The target is an XRE family transcriptional regulator from Acuticoccus, or possibly one domain of it.

Target sequence: MDRDTIVNSFREAPVDGVSGENGADPYDRRVGQRIRERRKARRMTLEDVASACGISTAQLSMIERGLASPSVKGLREICRTLDINLLWLFEEEVDRGPEAGLIVRRHRRKHFDLAQKKMHKELLTPDFSGRLQFLWIEMQPGSSSGPDPYAHDGEETGLVLEGRMSLVVDGAEFILDEGDSFRFESHRPHRFSNAGDTLCKVIWVCTPPFY

Starting minibinder sequence: DPVLDELRRELQQVKREYQEKRENPEETTEEEKEDLLNRFIEIIMQLPRHILRNPNVSPETKREFFRFFREQAKFYAVLLEFMGRPESYYFLSN

This is the structural model for those sequences.
């Protein structure tokens, strides 16, 4: 199989008459749907994302509806703007039957591996479409949310399951040990870090989701 | 599976090119780093395209393809660090 045949078979042609598929390729529909879901979860308008990517709102709208196929470079720009891993766009969506949208089995949790922060997160809710974001967070010694406090809309609460955590809210630092819990309004500038020399585990709930 | 075997061969070539460039970072341009990442993505995107465009693919074959896809996530993170673009998040289902 020559290279031109392989490349052409995976390069999406312009919308020009794929018979019997309601005008949109299943691949393009899947990619577009996930982009739209992420944009809405981030509470960004078509204009916000399109202008950051250097494309028109019409073009982004067509991509989201599965009516246009972005290049690899275009996908990378969209993912950067929406702060998502490009590979997530292509993850398998498995039919879980009656568990769909309700149950997250431990071996099926979605994972965030933040190696630069020495931090690992697992999503305990099925996705980000509900009103709650529930996370399992593991912090190695030296791990933090980053050097600067941050803020967002909402409310959050959590519980330290193991180890010791530093929580800073409005510039005030609190050291939390195993079994300690917290709650605060998310608009208050905050940051957190591992305050000990062993692994710190914490479960953390936010409303609304902000990923 | 012949599709998967071909993709393995193509990805092995990308991984070899990465190793060569990692060993000679001062001789590697930003454009060369971008081309390497784009080529990886183009190859890995063939998996979901094949699966989604072929409804008769067996459930066993789908699981094998997505397992392979997830195995590549670690290398993707390595490439992003090599490009100086640390990954904020990535989501993997088991």

All structures here are computed rather than measured, and every effect on binding is a prediction drawn from the modelled interface.

The first step makes Glu34Ile and Glu81Arg in the binder. Glu34, in helix 2, forms a salt bridge with target Arg76, and Glu81, in helix 3, hydrogen-bonds to target Gln116. The pair is predicted to be severely damaging, so the starting design remains the running best. The variant cannot be placed reliably on the target, perhaps because isoleucine cannot pair with arginine, though either substitution could be responsible.

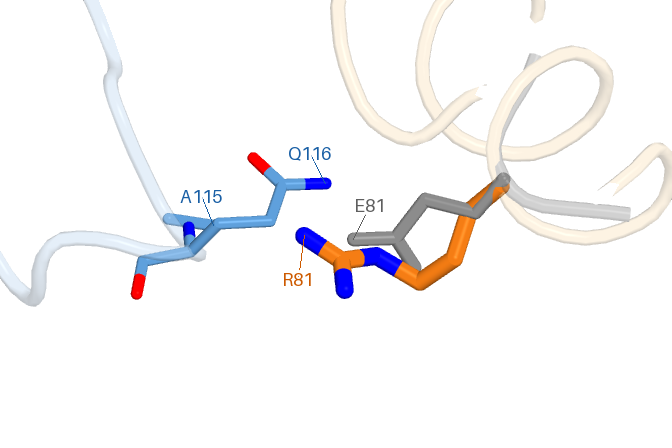
Glu81Arg, overlaid on the earlier pose near target Ala115 and Gln116, with the old side chain gray, the new one orange and target residues blue. Only one of the repeated predictions is pictured each time, with dashes for its possible hydrogen bonds; the text counts only contacts that most of the models share.

Next, Glu34Tyr alters the same partner of target Arg76, while Phe69Leu shrinks a helix 3 residue resting against target Leu87 and Phe90. Computed binding goes down, and both are dropped. The pose is again uncertain; losing the negative charge or the aromatic bulk could explain it.

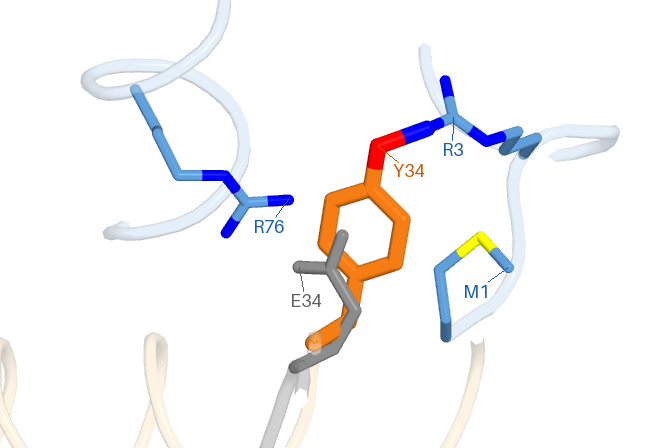
Glu34Tyr near target Met1, Arg3 and Arg76.

Leu52Gln and Tyr76Trp follow. Binder Leu52 lies against target Tyr27 and Arg30, and binder Tyr76 against target Asn85 and Leu87. This variant is expected to be a much weaker binder and is discarded. With no trustworthy pose, one can only infer that glutamine is too polar for its site or tryptophan too large.

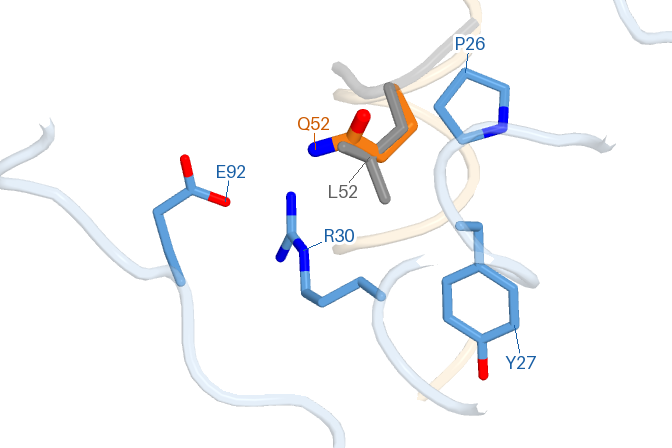
Leu52Gln beside target Pro26, Tyr27 and Arg30.

The fourth step combines Lys62Ile and Pro86Ile. Lys62, in helix 3, only grazes target Glu92, and Pro86, in the binder's C-terminal loop, has no lasting contact. The change is predicted to be very harmful and is rejected. No dependable pose emerges, and such sparse original contacts do not explain why.

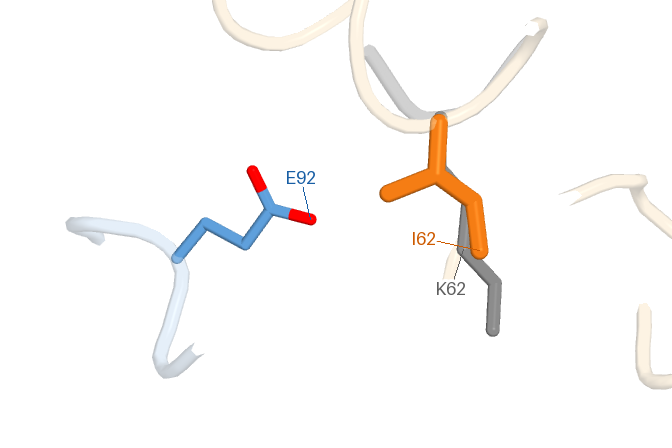
Lys62Ile, overlaid on the earlier pose near target Glu92.

Arg49Val shortens a helix 2 side chain lying against target Tyr27, and Ser88Met enlarges a loop residue that brushes target Leu114. Computed binding falls sharply, so neither is kept. The model finds no convincing placement. Valine has less reach than arginine and suits helices poorly, but methionine may also contribute.

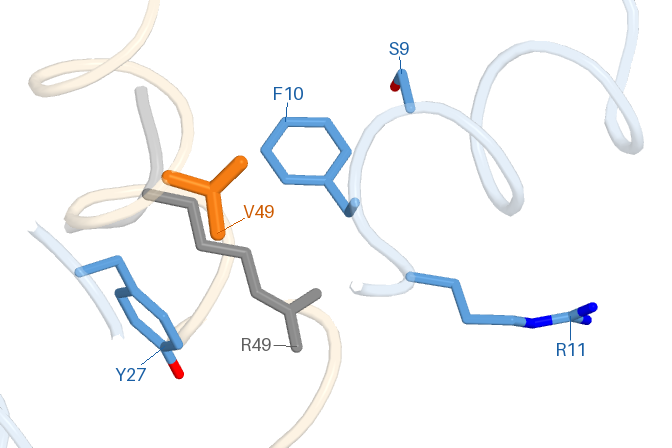
Arg49Val, overlaid on the earlier pose near target Phe10, Arg11 and Tyr27.

Gln46Phe and Arg53Asn both fall in helix 2, where Gln46 touches target Phe10 and Arg53 forms a salt bridge with target Asp25. They are predicted to be tolerated, without displacing the running best. Phe46 meets target Met1, Ser9 and Phe10, while Asn53 hydrogen-bonds to Asp25 and the backbone of target Tyr27. These contacts may compensate for the lost charge pair.

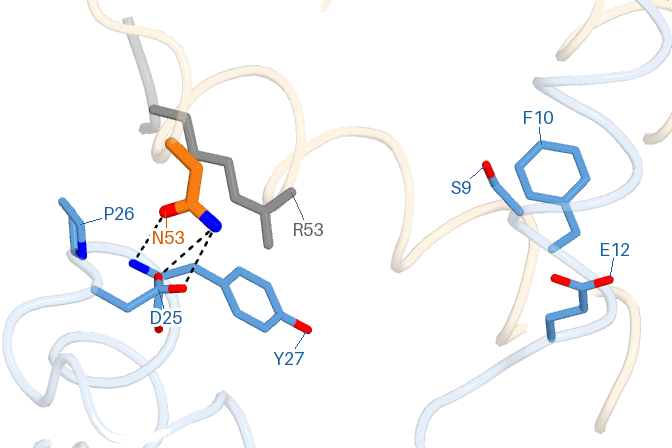
Arg53Asn beside target Asp25, Pro26 and Tyr27.

In the binder's loop, Glu87Leu replaces a residue with no persistent contact, and Ser93Asp one that lightly touches target Glu91 and Lys110. The result is expected to be a weaker binder and is set aside. Leu87 reaches target Asn85, but Asp93 sits near the like-charged target Glu91, a repulsion that may outweigh the added contact.

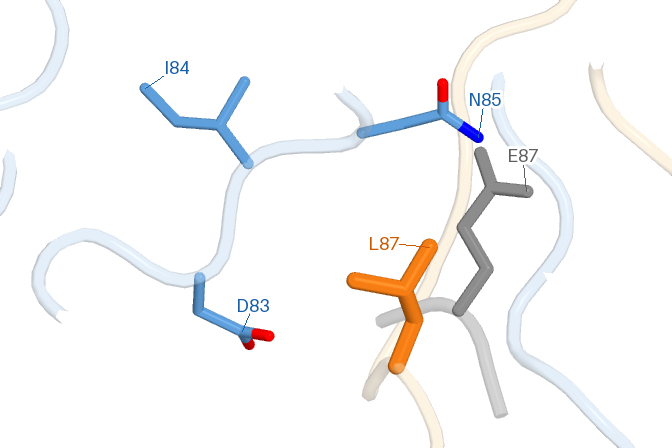
Glu87Leu near target Asp83, Ile84 and Asn85.

Tyr89Trp and Phe91Trp enlarge the loop's rings. Tyr89 contacts target Phe112, Leu114 and Tyr211 and makes a backbone hydrogen bond with target Asn85; Phe91 contacts target Trp88, Lys110, Phe112 and Phe128. The pair is predicted to be harmless but no better, and is not retained. In a shifted pose, Trp89 touches Asn85, Phe112 and Tyr211, while Trp91 keeps only Trp88. Extra bulk seems to buy nothing here.

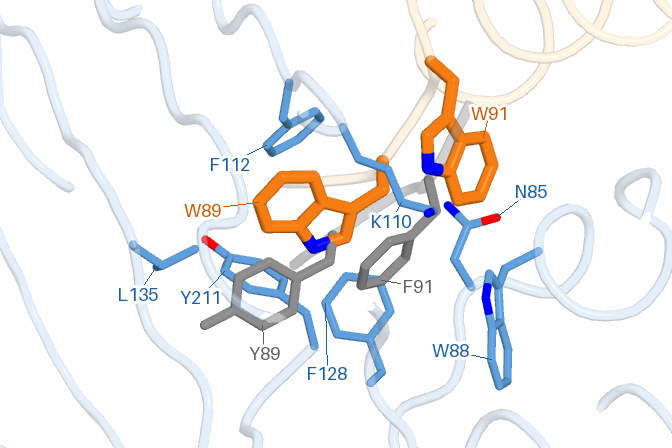
Tyr89Trp and Phe91Trp near target Asn85, Trp88, Phe112 and Tyr211, with the old binder overlaid on the new pose.

The ninth step pairs Tyr76Leu, at the contact with target Asn85 and Leu87, with Ser88Phe, at the edge of target Leu114. Computed binding goes down, leaving the starting design in place. The pose moves: Phe88 reaches target Leu114 and Tyr211, but binder Leu76 has no stable partner, and binder Tyr89 loses target Phe112. Position 76 may need a ring, or a large residue at 88 may displace the loop.

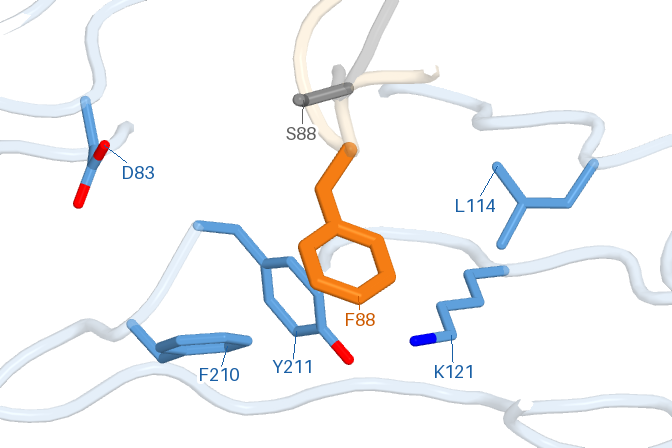
Ser88Phe near target Leu114, Phe210 and Tyr211.

Phe66Tyr adds a hydroxyl to a helix 3 ring lying against target Glu92, and Leu92Ser trims a loop residue that skims target Glu91, Arg109, Lys110 and His111. Together they are predicted to be helpful, and this becomes the running best. Tyr66 keeps its contact, and Ser92 remains at the fringe of target Glu91 and His111. More polar side chains may suit these charged surroundings, but the contacts show no clear cause.

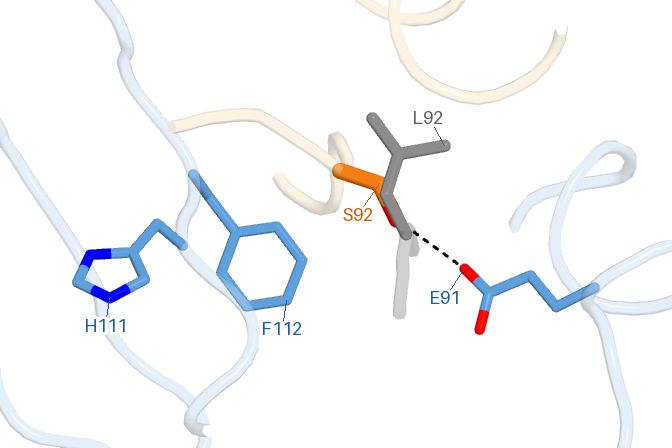
Leu92Ser near target Glu91, His111 and Phe112.

On this design, Glu6Ala changes a helix 1 residue with no regular target contact, and Tyr89Glu removes the ring that meets target Leu114 and Tyr211. Computed binding holds about level, and the running best stands. Neither new residue engages the target consistently, which suggests that the tyrosine is dispensable.

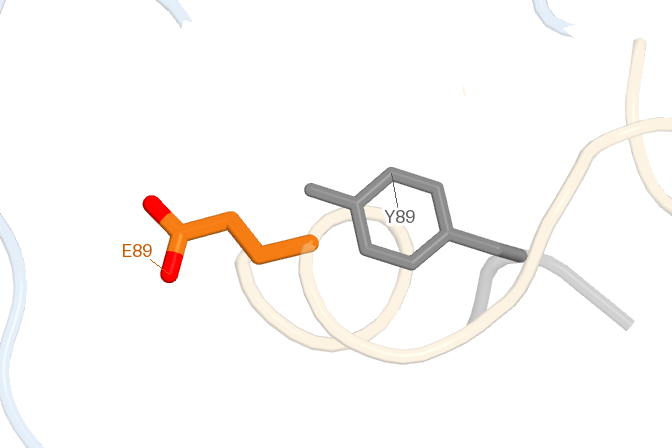
Tyr89Glu, with the old binder overlaid on the new pose and no target residue close enough to draw.

Tyr89Glu is then tried with Arg85Leu. Binder Tyr89 still touches target Leu114 and Tyr211, while binder Arg85 sits near the like charges of target Arg76 and Arg80. This combination is predicted to be advantageous and becomes the running best. Leu85 just grazes Arg76, and Glu89 forms a salt bridge with target Lys121 while contacting target Phe112 and Tyr211. Since Glu89 brought no gain alongside Glu6Ala, relief of repulsion at 85 probably matters, alone or together with the new salt bridge.

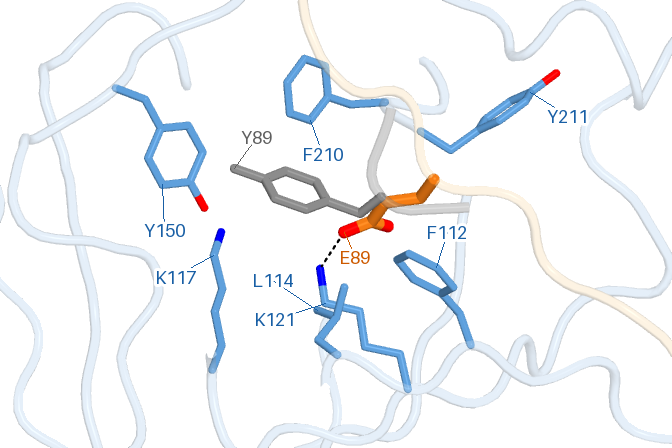
Tyr89Glu among target Phe112, Lys121 and Tyr211.

Tyr66Phe and Leu85Arg restore starting residues at the contact with target Glu92 and the light touch on target Arg76. The variant is expected to be a weaker binder, so Tyr66 and Leu85 stay. Phe66 still meets Glu92, but Arg85 again faces Arg76, and in the altered pose binder Ser88 loses target Asn85. This fits the repulsion idea, although the missing hydroxyl could also count.

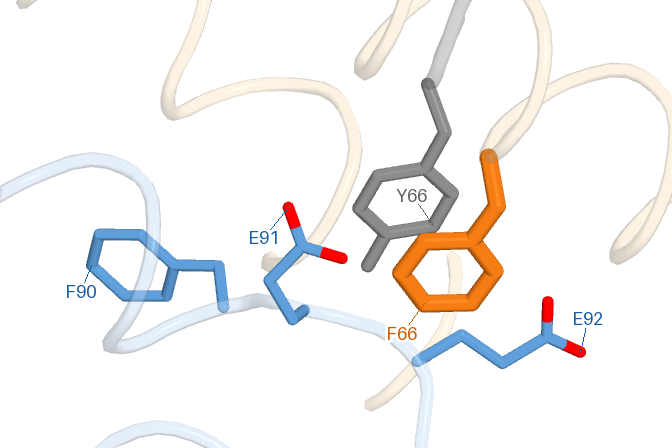
Tyr66Phe near target Phe90, Glu91 and Glu92.

Leu52Asn and Tyr66Asn come next. Binder Leu52 now covers target Pro26, Tyr27 and Arg30, and binder Tyr66 rests on target Glu92. The pair is predicted to be damaging and is dropped. The binder shifts, with Asn66 still against Glu92 but Asn52 holding only Tyr27. Both amides tried at 52 belong to weaker predicted binders, hinting that this site prefers a hydrophobic side chain, though neither was tested alone.

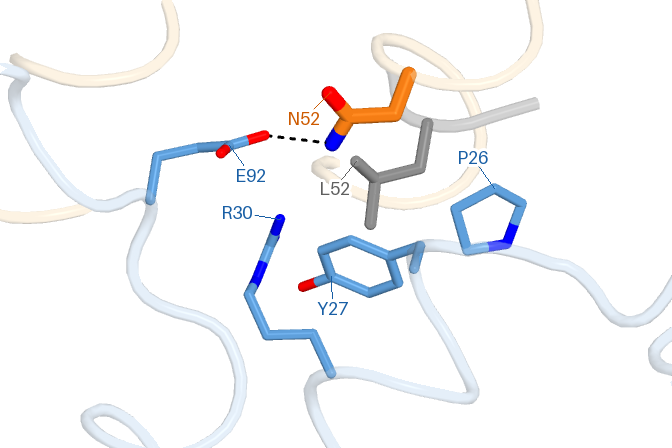
Leu52Asn beside target Pro26, Tyr27 and Arg30.

The fifteenth step makes Pro48Ser and Phe91Glu. Pro48, within helix 2, touches target Tyr27 and Phe90; binder Phe91 now nestles among target residues including Lys110, Phe112, Lys121, Phe128, Leu135 and Tyr211. Computed binding goes up, and both enter the running best. Ser48 keeps the proline's partners, while binder Glu91 touches only target Leu114. The pose changes, bringing binder Ile44 onto target Leu87 and binder Tyr90 onto target Phe112. Removing a proline may let the helix seat better, and Tyr90 may partly replace the lost ring, but the effects cannot be separated.

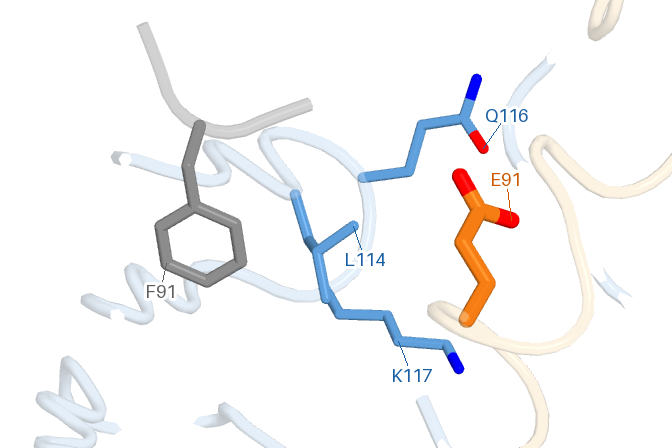
Phe91Glu near target Leu114, Gln116 and Lys117, with the old binder overlaid on the new pose.

Leu47Met changes a helix 2 residue with no steady partner on the target, and Tyr76His alters the ring against target Leu87. They are predicted to be tolerated, and the running best is unchanged. Met47 stays out of the interface, His76 keeps Leu87, and a shift lets binder Ser88 hydrogen-bond to target Asp83. Given the tryptophan and leucine variants, a moderately sized ring may suit position 76.

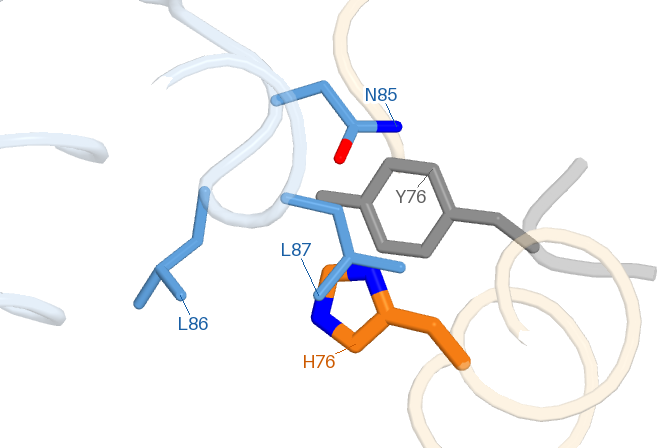
Tyr76His beside target Asn85, Leu86 and Leu87.

Glu34Arg reverses the charge paired with target Arg76, and Ser93His enlarges a loop residue now touching target Phe210. These are predicted to be strongly harmful and are rejected. His93 retains Phe210, but Arg34 makes only slight contact with Arg76. Every replacement of Glu34 accompanies a fall in computed binding, which points to the salt bridge, although each came with a second substitution.

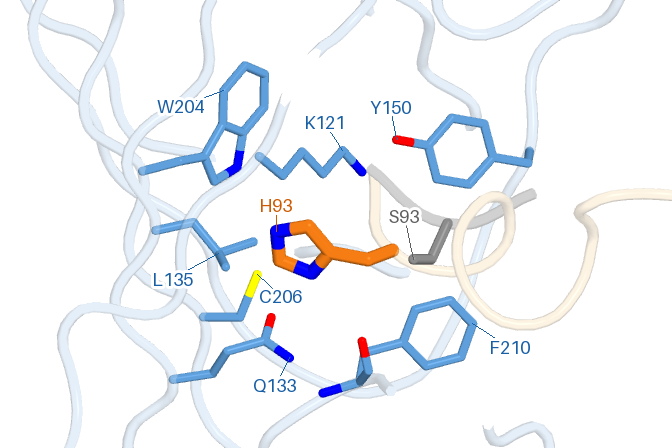
Ser93His near target Lys121, Tyr150 and Phe210.

The overall best design carries Pro48Ser, Phe66Tyr, Arg85Leu, Tyr89Glu, Phe91Glu and Leu92Ser. It is expected to be a much stronger binder than the start, and its interface is modelled with confidence.

Final sequence: DPVLDELRRELQQVKREYQEKRENPEETTEEEKEDLLNRFIEIIMQLSRHILRNPNVSPETKREFYRFFREQAKFYAVLLEFMGLPESEYESSN

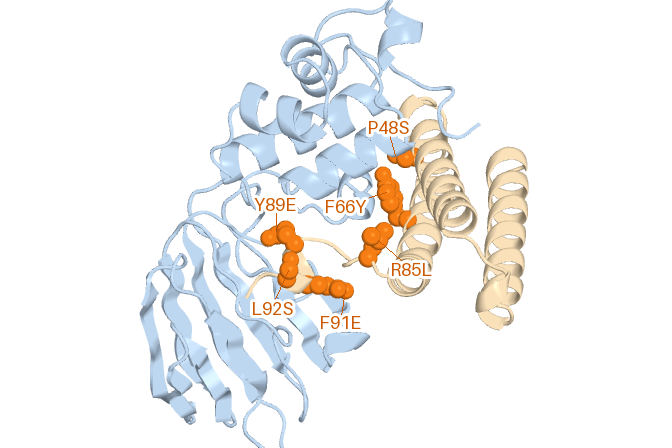
The final complex, with the target pale blue, the binder pale orange and the side chains that differ from the start as orange spheres.

The predictions favor a hydrophobic core in which binder Ile41, Ile44, Met45 and Phe69 cover target Val72, Leu86, Leu87 and Phe90. Around target Arg76, they favor an acid at binder position 34, a hydrogen-bonding Asn38 and an uncharged residue at 85. Near target Tyr27, the preferred arrangement is serine at 48, a long arginine at 49 and leucine at 52, with arginine or asparagine at 53 engaging target Asp25. In helix 3, it is tyrosine at 66 against target Glu91 and Glu92, and a medium ring at 76 against target Leu87.

The binder's loop is modelled in varying positions, so its partners are less certain. In the final complex, Glu89 pairs with target Arg38 rather than Lys121, Tyr90 rests on target Trp88 and Phe112, and binder Glu91 meets target Leu114. Small serines are favored at 88, 92 and 93. With the caution that substitutions always came in pairs, the predictions argue against positive charge facing target Arg76, an acid at 93 near target Glu91, polar amides at 52 and bulky side chains at 88.